Engineer: The target is a DUF6894 domain-containing protein from Bradyrhizobium: MQRYYFPMIHNGRLQPDGEGEMFGSADLASQYGASVARDIGGDPDYDRVSETVVLVFDGEGAEIARHVVQGD

The starting antibody Fv, numbered sequentially along each chain: VH: EVQLVESGGGLVQPGGSLRLSCAASGFTVSKYDMSWVRQAPGKGLEWVSLIKRHGGFPYYADSVKGRFTISRDNSKNTLYLQMNSLRAEDTAVYYCARGPKFGFEGNLEVWGQGTLVTVSS VL: DIQMTQSPSSLSASVGDRVTITCQASQDISDYLNWYQQKPGKAPKLLIYDADSLETGVPSRFSGSGSGTDFTFTISSLQPEDIATYYCQQVLLGPRTFGQGTKVEIK

Modelled complex:
Amino acid sequence: MQRYYFPMIHNGRLQPDGEGEMFGSADLASQYGASVARDIGGDPDYDRVSETVVLVFDGEGAEIARHVVQGD
Amino acid sequence: EVQLVESGGGLVQPGGSLRLSCAASGFTVSKYDMSWVRQAPGKGLEWVSLIKRHGGFPYYADSVKGRFTISRDNSKNTLYLQMNSLRAEDTAVYYCARGPKFGFEGNLEVWGQGTLVTVSS
Amino acid sequence: DIQMTQSPSSLSASVGDRVTITCQASQDISDYLNWYQQKPGKAPKLLIYDADSLETGVPSRFSGSGSGTDFTFTISSLQPEDIATYYCQQVLLGPRTFGQGTKVEIK
């Protein structure tokens, strides 16, 4: 179990994730980040001109994944 | 319309327990980060707890760790705060609040009306 | 924890006055700072996020500025409906701490 962080970039603005979340692997953390990105893009109120990315960082500060939000 | 309605507040003795509910309408609670924030009478706001969307481990203020538990029931679209081992300093109006759509976890965009918890002998 | 200190704790002003509230963070929080309005008997309402960005539907007389540790909230022309307590909140990390609040009253 390691702690992973999921800051988001929305229209060029970074929101840090100060709490993070515990996962048993980088792969599970990346899947969580992807599920967050899918839910954002699937929201009927999502502004389709927005640019949103969900980032995944490990506890050492390394970016291990990024998930671009796709509007439905 | 988007709405949060808290309930379950009341008078309780020190050492007692209480469960607060926050019914959400107009949105799906599991798609947002959700928080509890409290306000002691005549005092300012204090962030109590956070539960992230899609599950994950909840966050708690140090003052309530080990005593309070945040949870949600997605089938009822409802957020809960289980409060155990209550103390006089837990007396407050408790608000539930919804985080932002796009990941500013602390940006509390939607608030309920609050429910009063009084911890007194 | 990051501590947030607001000044003043209360103020009285006339309708039409410029009102300024300050907020100081105990450490650098960049621009991760929100402002909330709480009218008597009501829940708080988000007015400003990212230190200087107005939430949708918020009147343009409200503004914010600052970065790092020192932040300012301004009401350019105070209106009767602006009677409230205003709170800053850091949203960088840890407990998302609020300032102690500034009560604004009409003379």
């Amino acid at each position: 179990m390691q702690r992973y962080y999921f800051p988001m970039i929305h229209n060029g603005r970074l929101q840090p994730d100060g709490e993070g979340e515990m996962f048993g692997s980088a792969d599970l953390a990346s899947q969580y980040g992807a599920s967050v990105a899918r839910d954002i893009g699937g929201d009927p109120d999502y502004d389709r001109v927005s640019e949103t990315v969900v980032l995944v960082f490990d506890g050492e500060g390394a970016e291990i994944a990024r998930h671009v939000v796709q509007g439905d | 319309e988007v709405q949060l309605v808290e309930s379950g507040g009341g008078l309780v003795q020190p050492g007692g327990s209480l469960r607060l509910s926050c019914a959400a309408s107009g949105f799906t609670v599991s798609k947002y980060d959700m928080s509890w924030v409290r306000q002691a009478p005549g005092k300012g706001l204090e962030w109590v707890s956070l539960i992230k969307r899609h599950g994950g481990f909840p966050y708690y203020a140090d003052s309530v760790k080990g005593r309070f538990t945040i949870s949600r029931d997605n089938s009822k679209n409802t957020l809960y705060l289980q409060m155990n081992s209550l103390r006089a300093e837990d007396t407050a109006v408790y608000y539930c609040a919804r985080g932002p759509k796009f990941g500013f976890e602390g940006n509390l965009e939607v608030w309920g009306q609050g429910t009063l918890v009084t911890v007194s002998s | 924890d990051i501590q947030m200190t607001q000044s003043p704790s209360s103020l009285s002003a006339s309708v039409g006055d410029r009102v300024t509230i300050t907020c100081q963070a105990s450490q650098d929080i960049s621009d991760y700072l929100n402002w909330y309005q709480q009218k008597p008997g009501k829940a708080p309402k988000l007015l400003i996020y990212d230190a200087d960005s107005l939430e949708t539907g918020v009147p343009s007389r409200f503004s914010g500025s600052g970065s790092g540790t020192d932040f300012t909230f301004t009401i350019s022309s105070l209106q009767p409906e602006d009677i409230a307590t205003y709170y800053c909140q850091q949203v960088l990390l840890g407990p998302r701490t609020f300032g102690q609040g500034t009560k604004v009253e009409i003379k």

Analyst: The structures and binding effects are all computed rather than measured, so they may be mistaken.

Engineer: VH Y59, in CDR-H2, rests against target E19. What happens to binding in the Y59F variant?

Analyst: It likely stays put. Phenylalanine keeps the contact with E19, suggesting that the hydroxyl adds little in this pose. The starting design remains the incumbent.

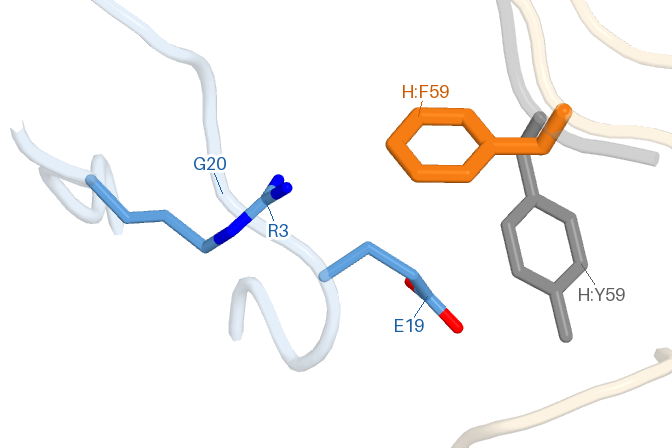
VH Y59F near target R3, E19 and G20, with the old side chain gray, the new one orange and target residues blue. In every panel, a dashed line is a polar contact in that particular model; the text goes by what most predictions agree on, which may be fewer bonds.

Engineer: VH K101, in CDR-H3, hydrogen-bonds to the backbone of target D45. Determine whether binding rises after K101Y.

Analyst: No, it is predicted to stay flat. Tyrosine touches and hydrogen-bonds to target D43, and VH K31 gains salt bridges to D43 and D45. However, CDR-H2 loses contacts with target Y32 and M22, so gains and losses may cancel. The lysine stays.

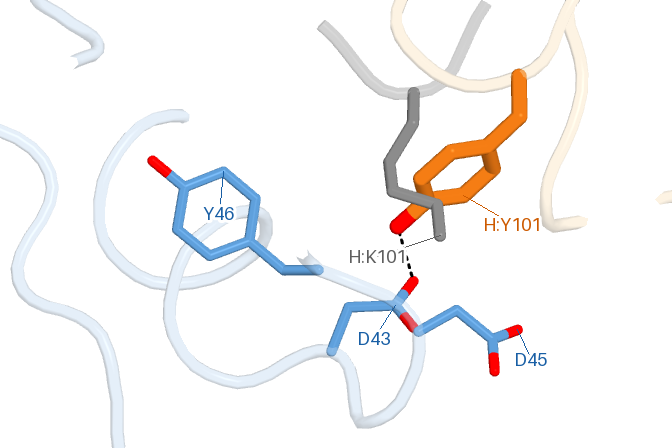
VH K101Y beside target D43, D45 and Y46.

Engineer: VH Y32, in CDR-H1, hydrogen-bonds to target D43. Before I order Y32L, does it hurt binding?

Analyst: No, it is predicted to help. Leucine makes no lasting target contact, but VH K101 now forms a salt bridge with target D45, so the benefit may be indirect. This variant becomes the incumbent.

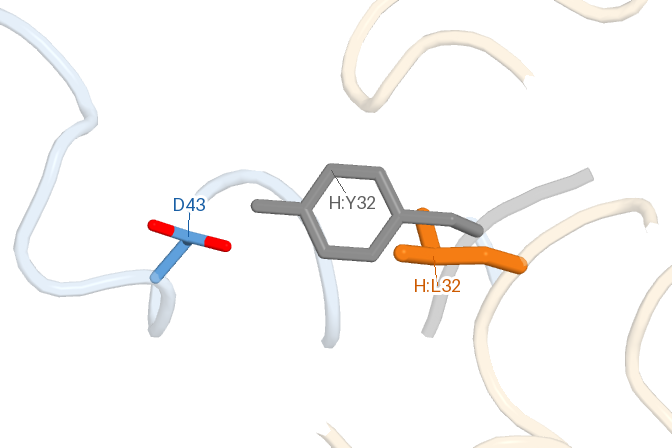
VH Y32L with target D43.

Engineer: VH R53, in CDR-H2, lies against target V36 and hydrogen-bonds through its backbone to target Y32. What does R53K do to binding?

Analyst: It likely drops sharply, and the complex cannot be modelled reliably. Lysine keeps the charge, so arginine's reach or its broad, flat guanidinium group may matter beside this helix. R53 is retained.

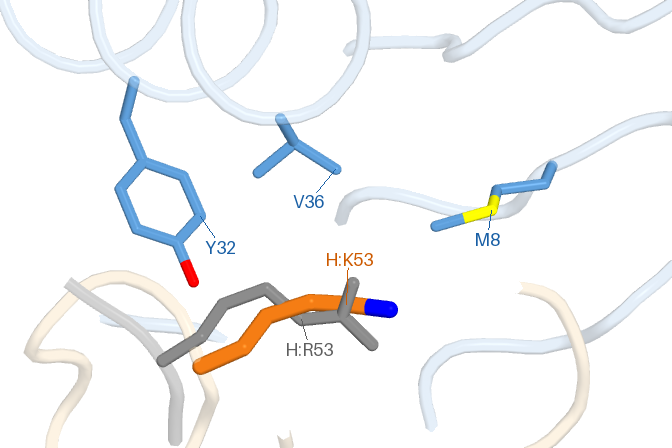
VH R53K laid onto the earlier design's pose, with target M8, Y32 and V36.

Engineer: VH F104, in CDR-H3, touches target F6, M8, D17 and V36. Does binding rise after F104H?

Analyst: Yes, it is predicted to rise. Histidine gives up those contacts and forms a backbone hydrogen bond to target Q15. Meanwhile VH H54 gains contact with target D39, VH F102 with D45, and VH E105 with M8. The loop may simply settle better in this setting. F104H joins the incumbent.

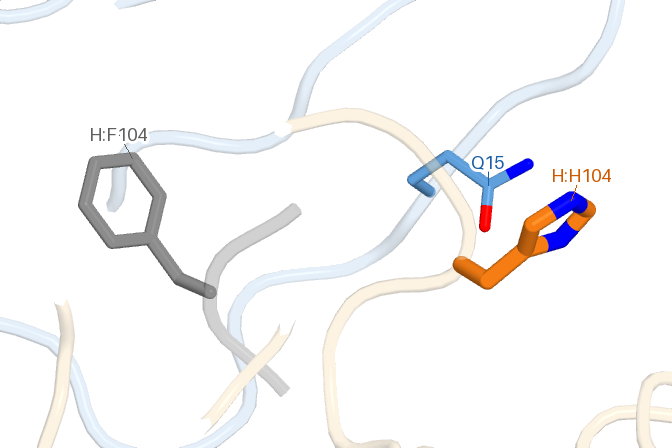
VH F104H near target Q15, with the old binder laid onto the new pose.

Engineer: VH K52, in CDR-H2, forms a salt bridge with target D17 and touches G20. VL L92, in CDR-L3, meets target P16. Would VH K52G + VL L92V hurt?

Analyst: Yes, predicted binding suffers badly, and no trustworthy pose emerges. Removing a positive charge from beside an acidic target loop is a plausible cause, but the shorter valine could contribute too. Neither mutation is kept.

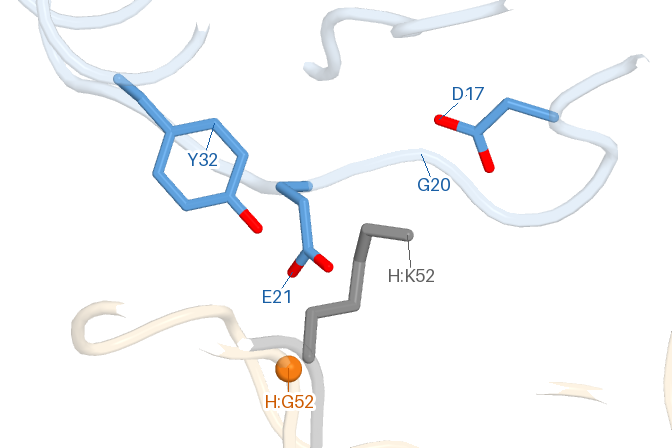
VH K52G with target D17, G20, E21 and Y32.

Engineer: VH P58 has no stable target contact, VH H104 has its backbone bond to target Q15, and VL L93 grazes target G18. What happens with VH P58Q + VH H104F + VL L93K?

Analyst: Binding likely goes up a lot. The restored phenylalanine lies against target Q15 and P16, a different seat from before, while VH Q58 stays clear and VL K93 still only grazes G18. VH K52 gains a salt bridge to target E19, and VH H54 replaces VH R53 in bonding to target Y32. Extra positive charge may suit this acidic region, but no single mutation can take the credit. All three enter the incumbent.

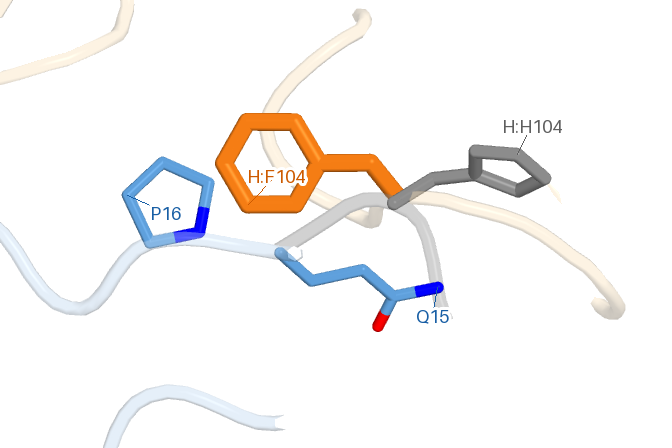
VH H104F beside target Q15 and P16.

Engineer: VL S30, in CDR-L1, makes no consistent contact, and VL K93 just brushes target G18. Determine whether binding rises after VL S30F + K93L.

Analyst: No, it is predicted to fall steeply. Neither position changes its contacts, and VH Y59 loses its touch on target G20, which hardly explains so large a drop. The result fits a longer-range electrostatic role for the lysine, though the added phenylalanine could be responsible. The incumbent stands.

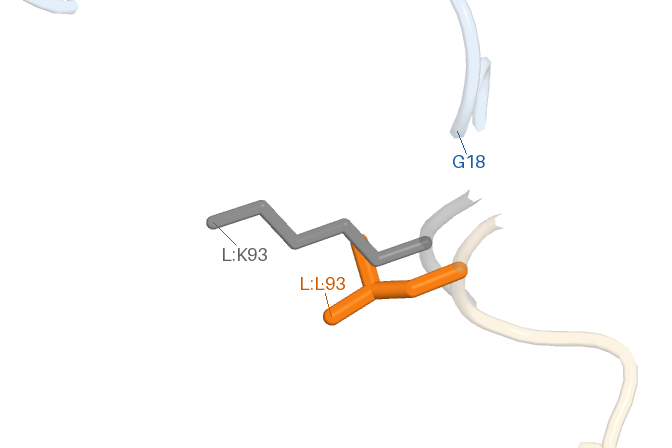
VL K93L near target G18.

Engineer: VL G94, in CDR-L3, shares a backbone-to-backbone hydrogen bond with target G18. Before I order G94S, is it harmful?

Analyst: Yes, binding is expected to suffer greatly. Serine touches and hydrogen-bonds to target E19, but the G18 bond disappears. VH L50, Y59 and F104 also lose contacts with target E19, G20 and P16, respectively. Glycine probably permits a close backbone approach that even a small side chain disturbs, so it stays.

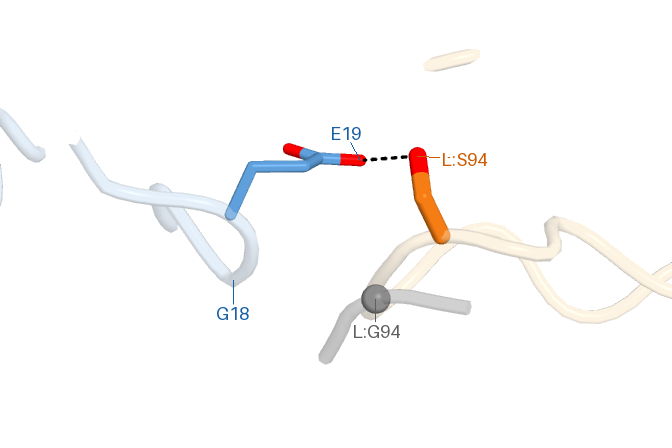
VL G94S with target G18 and E19.

Engineer: VH F57, in CDR-H2, nestles against target E21, F23 and Y32. What happens to binding with F57N?

Analyst: It likely goes far down. Asparagine touches and hydrogen-bonds to E21 but leaves both target rings, and nearby CDR-H2 contacts rearrange. A small polar group seems a poor substitute for an aromatic face here. The variant is dropped.

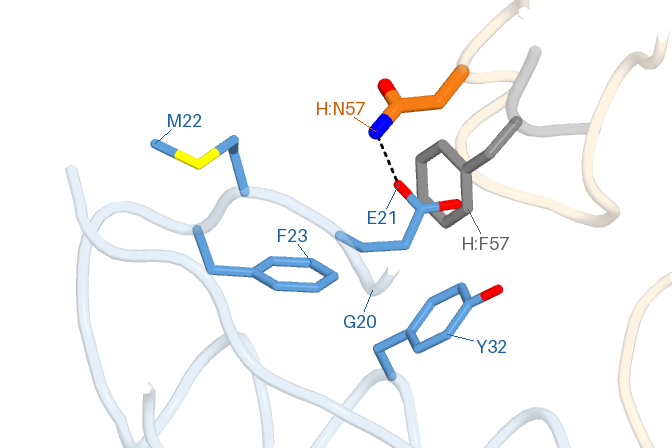
VH F57N among target G20, E21, M22, F23 and Y32.

Engineer: VH Y59 now lies along target E19 and G20, hydrogen-bonding to the G20 backbone and to E21. Does Y59S raise binding?

Analyst: No, the prediction is a large fall. Serine hydrogen-bonds to E19, but the pose shifts and VH K52 loses its salt bridge to that residue. Since phenylalanine was tolerated in the starting design, the ring's bulk probably matters more than a hydroxyl. Tyrosine stays.

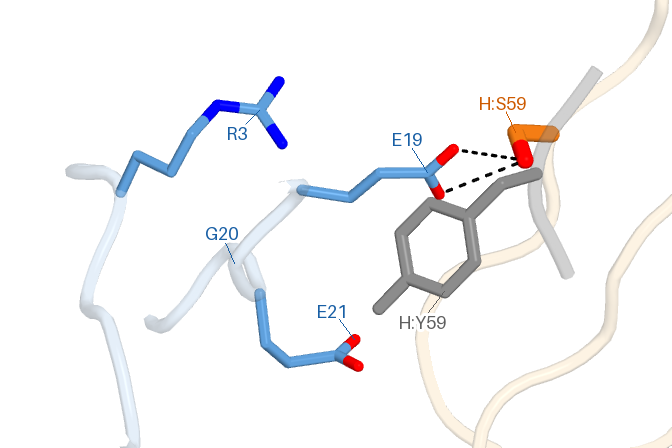
VH Y59S near target R3, E19, G20 and E21.

Engineer: Neither VH L32 nor VH E105, in CDR-H3, holds a regular target contact. Would VH L32Y + E105Y hurt binding?

Analyst: No, the pair is predicted to help. VH Y105 makes a backbone hydrogen bond to target Q15, while the restored VH Y32 finds no lasting partner. VH R53 gains salt bridges to target D39 and D43, and VH K101 gains one to D43. Shedding a negative charge may favor binding to this acidic surface, although the two mutations are not separated. This is the new incumbent.

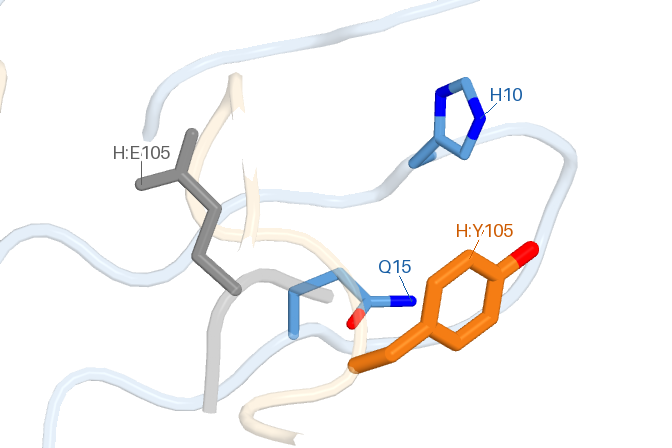
VH E105Y near target H10 and Q15, with the old binder laid onto the new pose.

Engineer: VH R53 pairs with target D39 and D43, VH F57 covers target E21, F23 and Y32, and VH G103 skims target M8 and Q15. What happens with VH R53H + F57K + G103V?

Analyst: Binding likely goes down heavily. Histidine loses the salt bridges, and lysine keeps E21 and Y32 but misses F23. Valine meets target H10 and Q15, while VH F104 loses both, suggesting crowding. Any of these could contribute, and the earlier substitutions at VH 53 and 57 also fared poorly. None is kept.

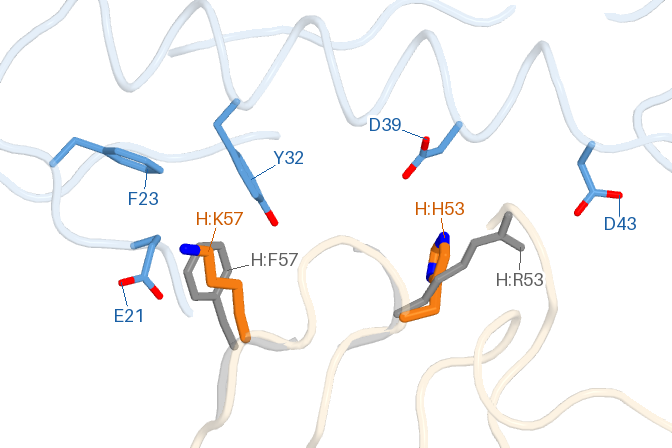
VH F57K and R53H with target E21, F23, Y32, D39 and D43.

Engineer: VH L50, in CDR-H2, touches target E19. VL Y32, in CDR-L1, rests on target R13 and P16 and hydrogen-bonds to the L14 backbone. Determine whether binding rises after VH L50R + VL Y32F.

Analyst: No, it is predicted to fall. Arginine forms a salt bridge with E19, but VH K52 loses its own, so the charge pair is merely exchanged. Phenylalanine keeps only P16 and lacks the hydroxyl to bond with L14. Either change could be costly, and the incumbent holds.

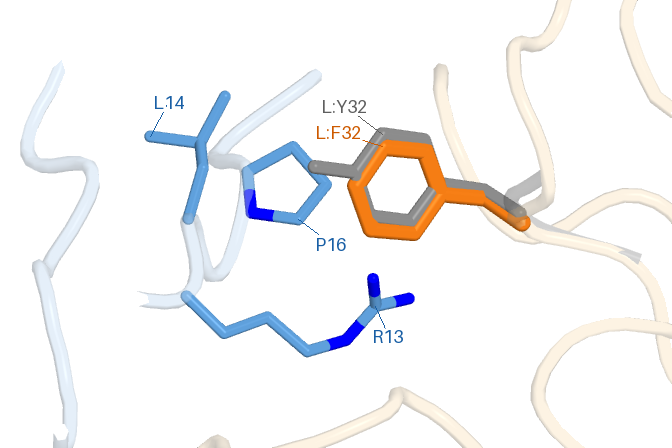
VL Y32F beside target R13, L14 and P16.

Engineer: VH K101 forms salt bridges with target D43 and D45, VH Y105 bonds through its backbone to target Q15, and VL Y32 engages target R13, L14 and P16. Before I order VH K101P + VH Y105F + VL Y32Q, does it hurt?

Analyst: Yes, predicted binding suffers severely. Proline loses touch with the target, phenylalanine leans on Q15 without the hydrogen bond, and glutamine retains only P16. VH K52 also loses its bridge to target D17. The missing polar contacts are plausible causes, and proline may distort CDR-H3, but blame cannot be divided. The variant is set aside.

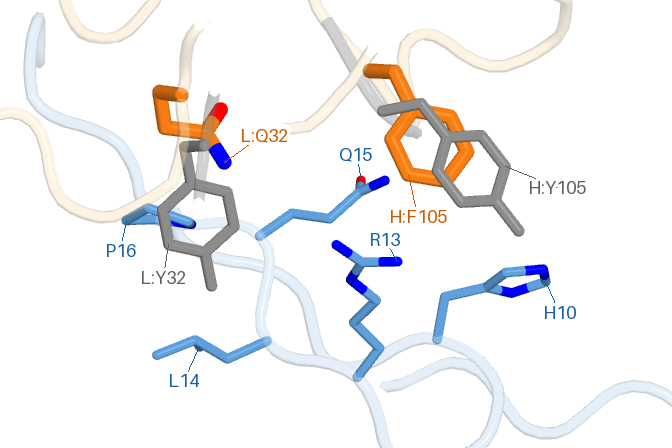
VL Y32Q and VH Y105F with target H10, R13, L14, Q15 and P16.

Engineer: VH F102, in CDR-H3, sits against target I40, D43, D45 and Y46. What happens to binding with F102R?

Analyst: It likely goes down. Arginine makes only a hydrogen bond to the D45 backbone, and VH K101 loses its bridge to D43. Despite the surrounding acids, this spot seems to prefer a ring against I40 and Y46. F102 stays.

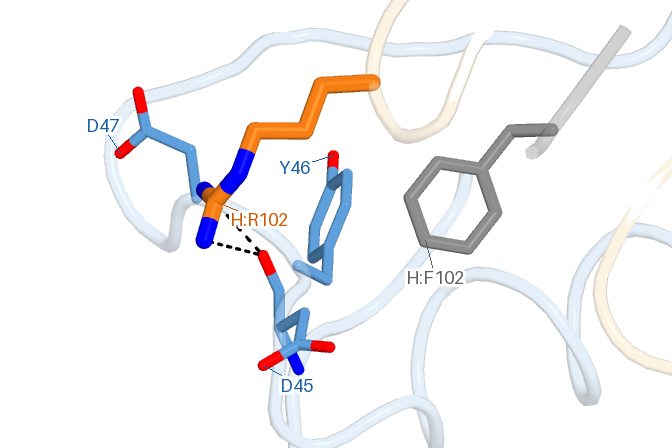
VH F102R near target D45, Y46 and D47, with the old binder laid onto the new pose.

Engineer: VL Y32 still contacts target R13 and P16 and bonds to the L14 backbone. Does binding rise after VL Y32R?

Analyst: No, it is predicted to fall sharply. Arginine keeps only P16, and VH K52 loses its bridge to target D17. Repulsion from target R13 may contribute, but phenylalanine and glutamine lose the same R13 and L14 contacts, suggesting that tyrosine's ring and hydroxyl work together. The incumbent is unchanged.

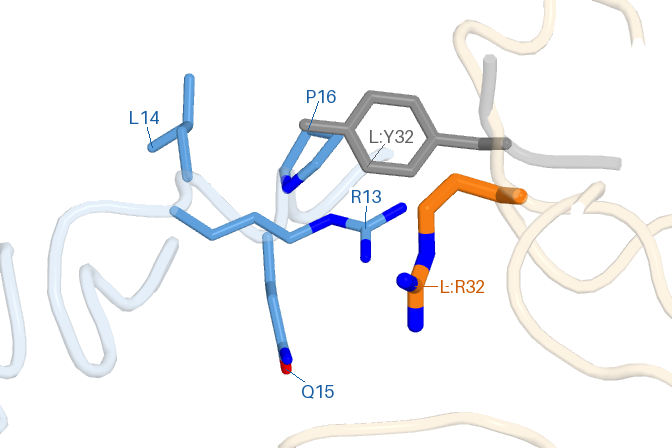
VL Y32R with target R13, L14, Q15 and P16.

Engineer: Which design comes out best overall?

Analyst: The one from the VH L32Y + E105Y step, with a confidently modelled interface and far better predicted binding than the start. VH 32 and 104 have reverted, leaving VH P58Q + VH E105Y + VL L93K as the net changes.

Its sequence is: VH: EVQLVESGGGLVQPGGSLRLSCAASGFTVSKYDMSWVRQAPGKGLEWVSLIKRHGGFQYYADSVKGRFTISRDNSKNTLYLQMNSLRAEDTAVYYCARGPKFGFYGNLEVWGQGTLVTVSS VL: DIQMTQSPSSLSASVGDRVTITCQASQDISDYLNWYQQKPGKAPKLLIYDADSLETGVPSRFSGSGSGTDFTFTISSLQPEDIATYYCQQVLKGPRTFGQGTKVEIK

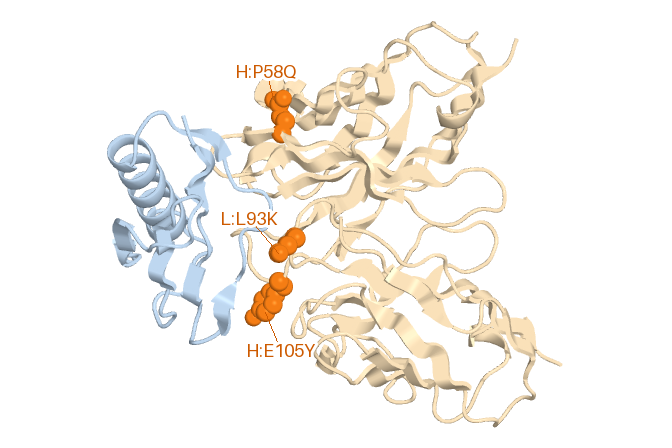
The final complex, with the target pale blue, the binder pale orange and side chains that differ from the start as orange spheres.

Engineer: What does this target want from a binder?

Analyst: The predictions favor positive charges facing its acids: VH K52 at target D17 and E19, VL R96 at E19, VH R53 at D39 and D43, and VH K101 at D43 and D45. Target R13 takes the opposite charge, from VL D31 and D50.

They also favor rings: VH F57 against target F23 and Y32, VH Y59 along E19 and G20, VH F102 against I40 and Y46, and VL Y32 on R13 and P16, with its hydroxyl reaching L14. VH H54 lies on the helix around target D39, while VH F104 and Y105 meet the strand at Q15, though the preference at 104 appears to depend on context. VL K93 is worth keeping, even if its role is unproven.

They argue against shrinking VH F57 or Y59, replacing VH R53 even with lysine, adding a side chain at VL G94, or trading the rings at VH 102 and VL 32 for arginine. Here a new hydrogen bond or salt bridge often fails to repay the contacts it displaces.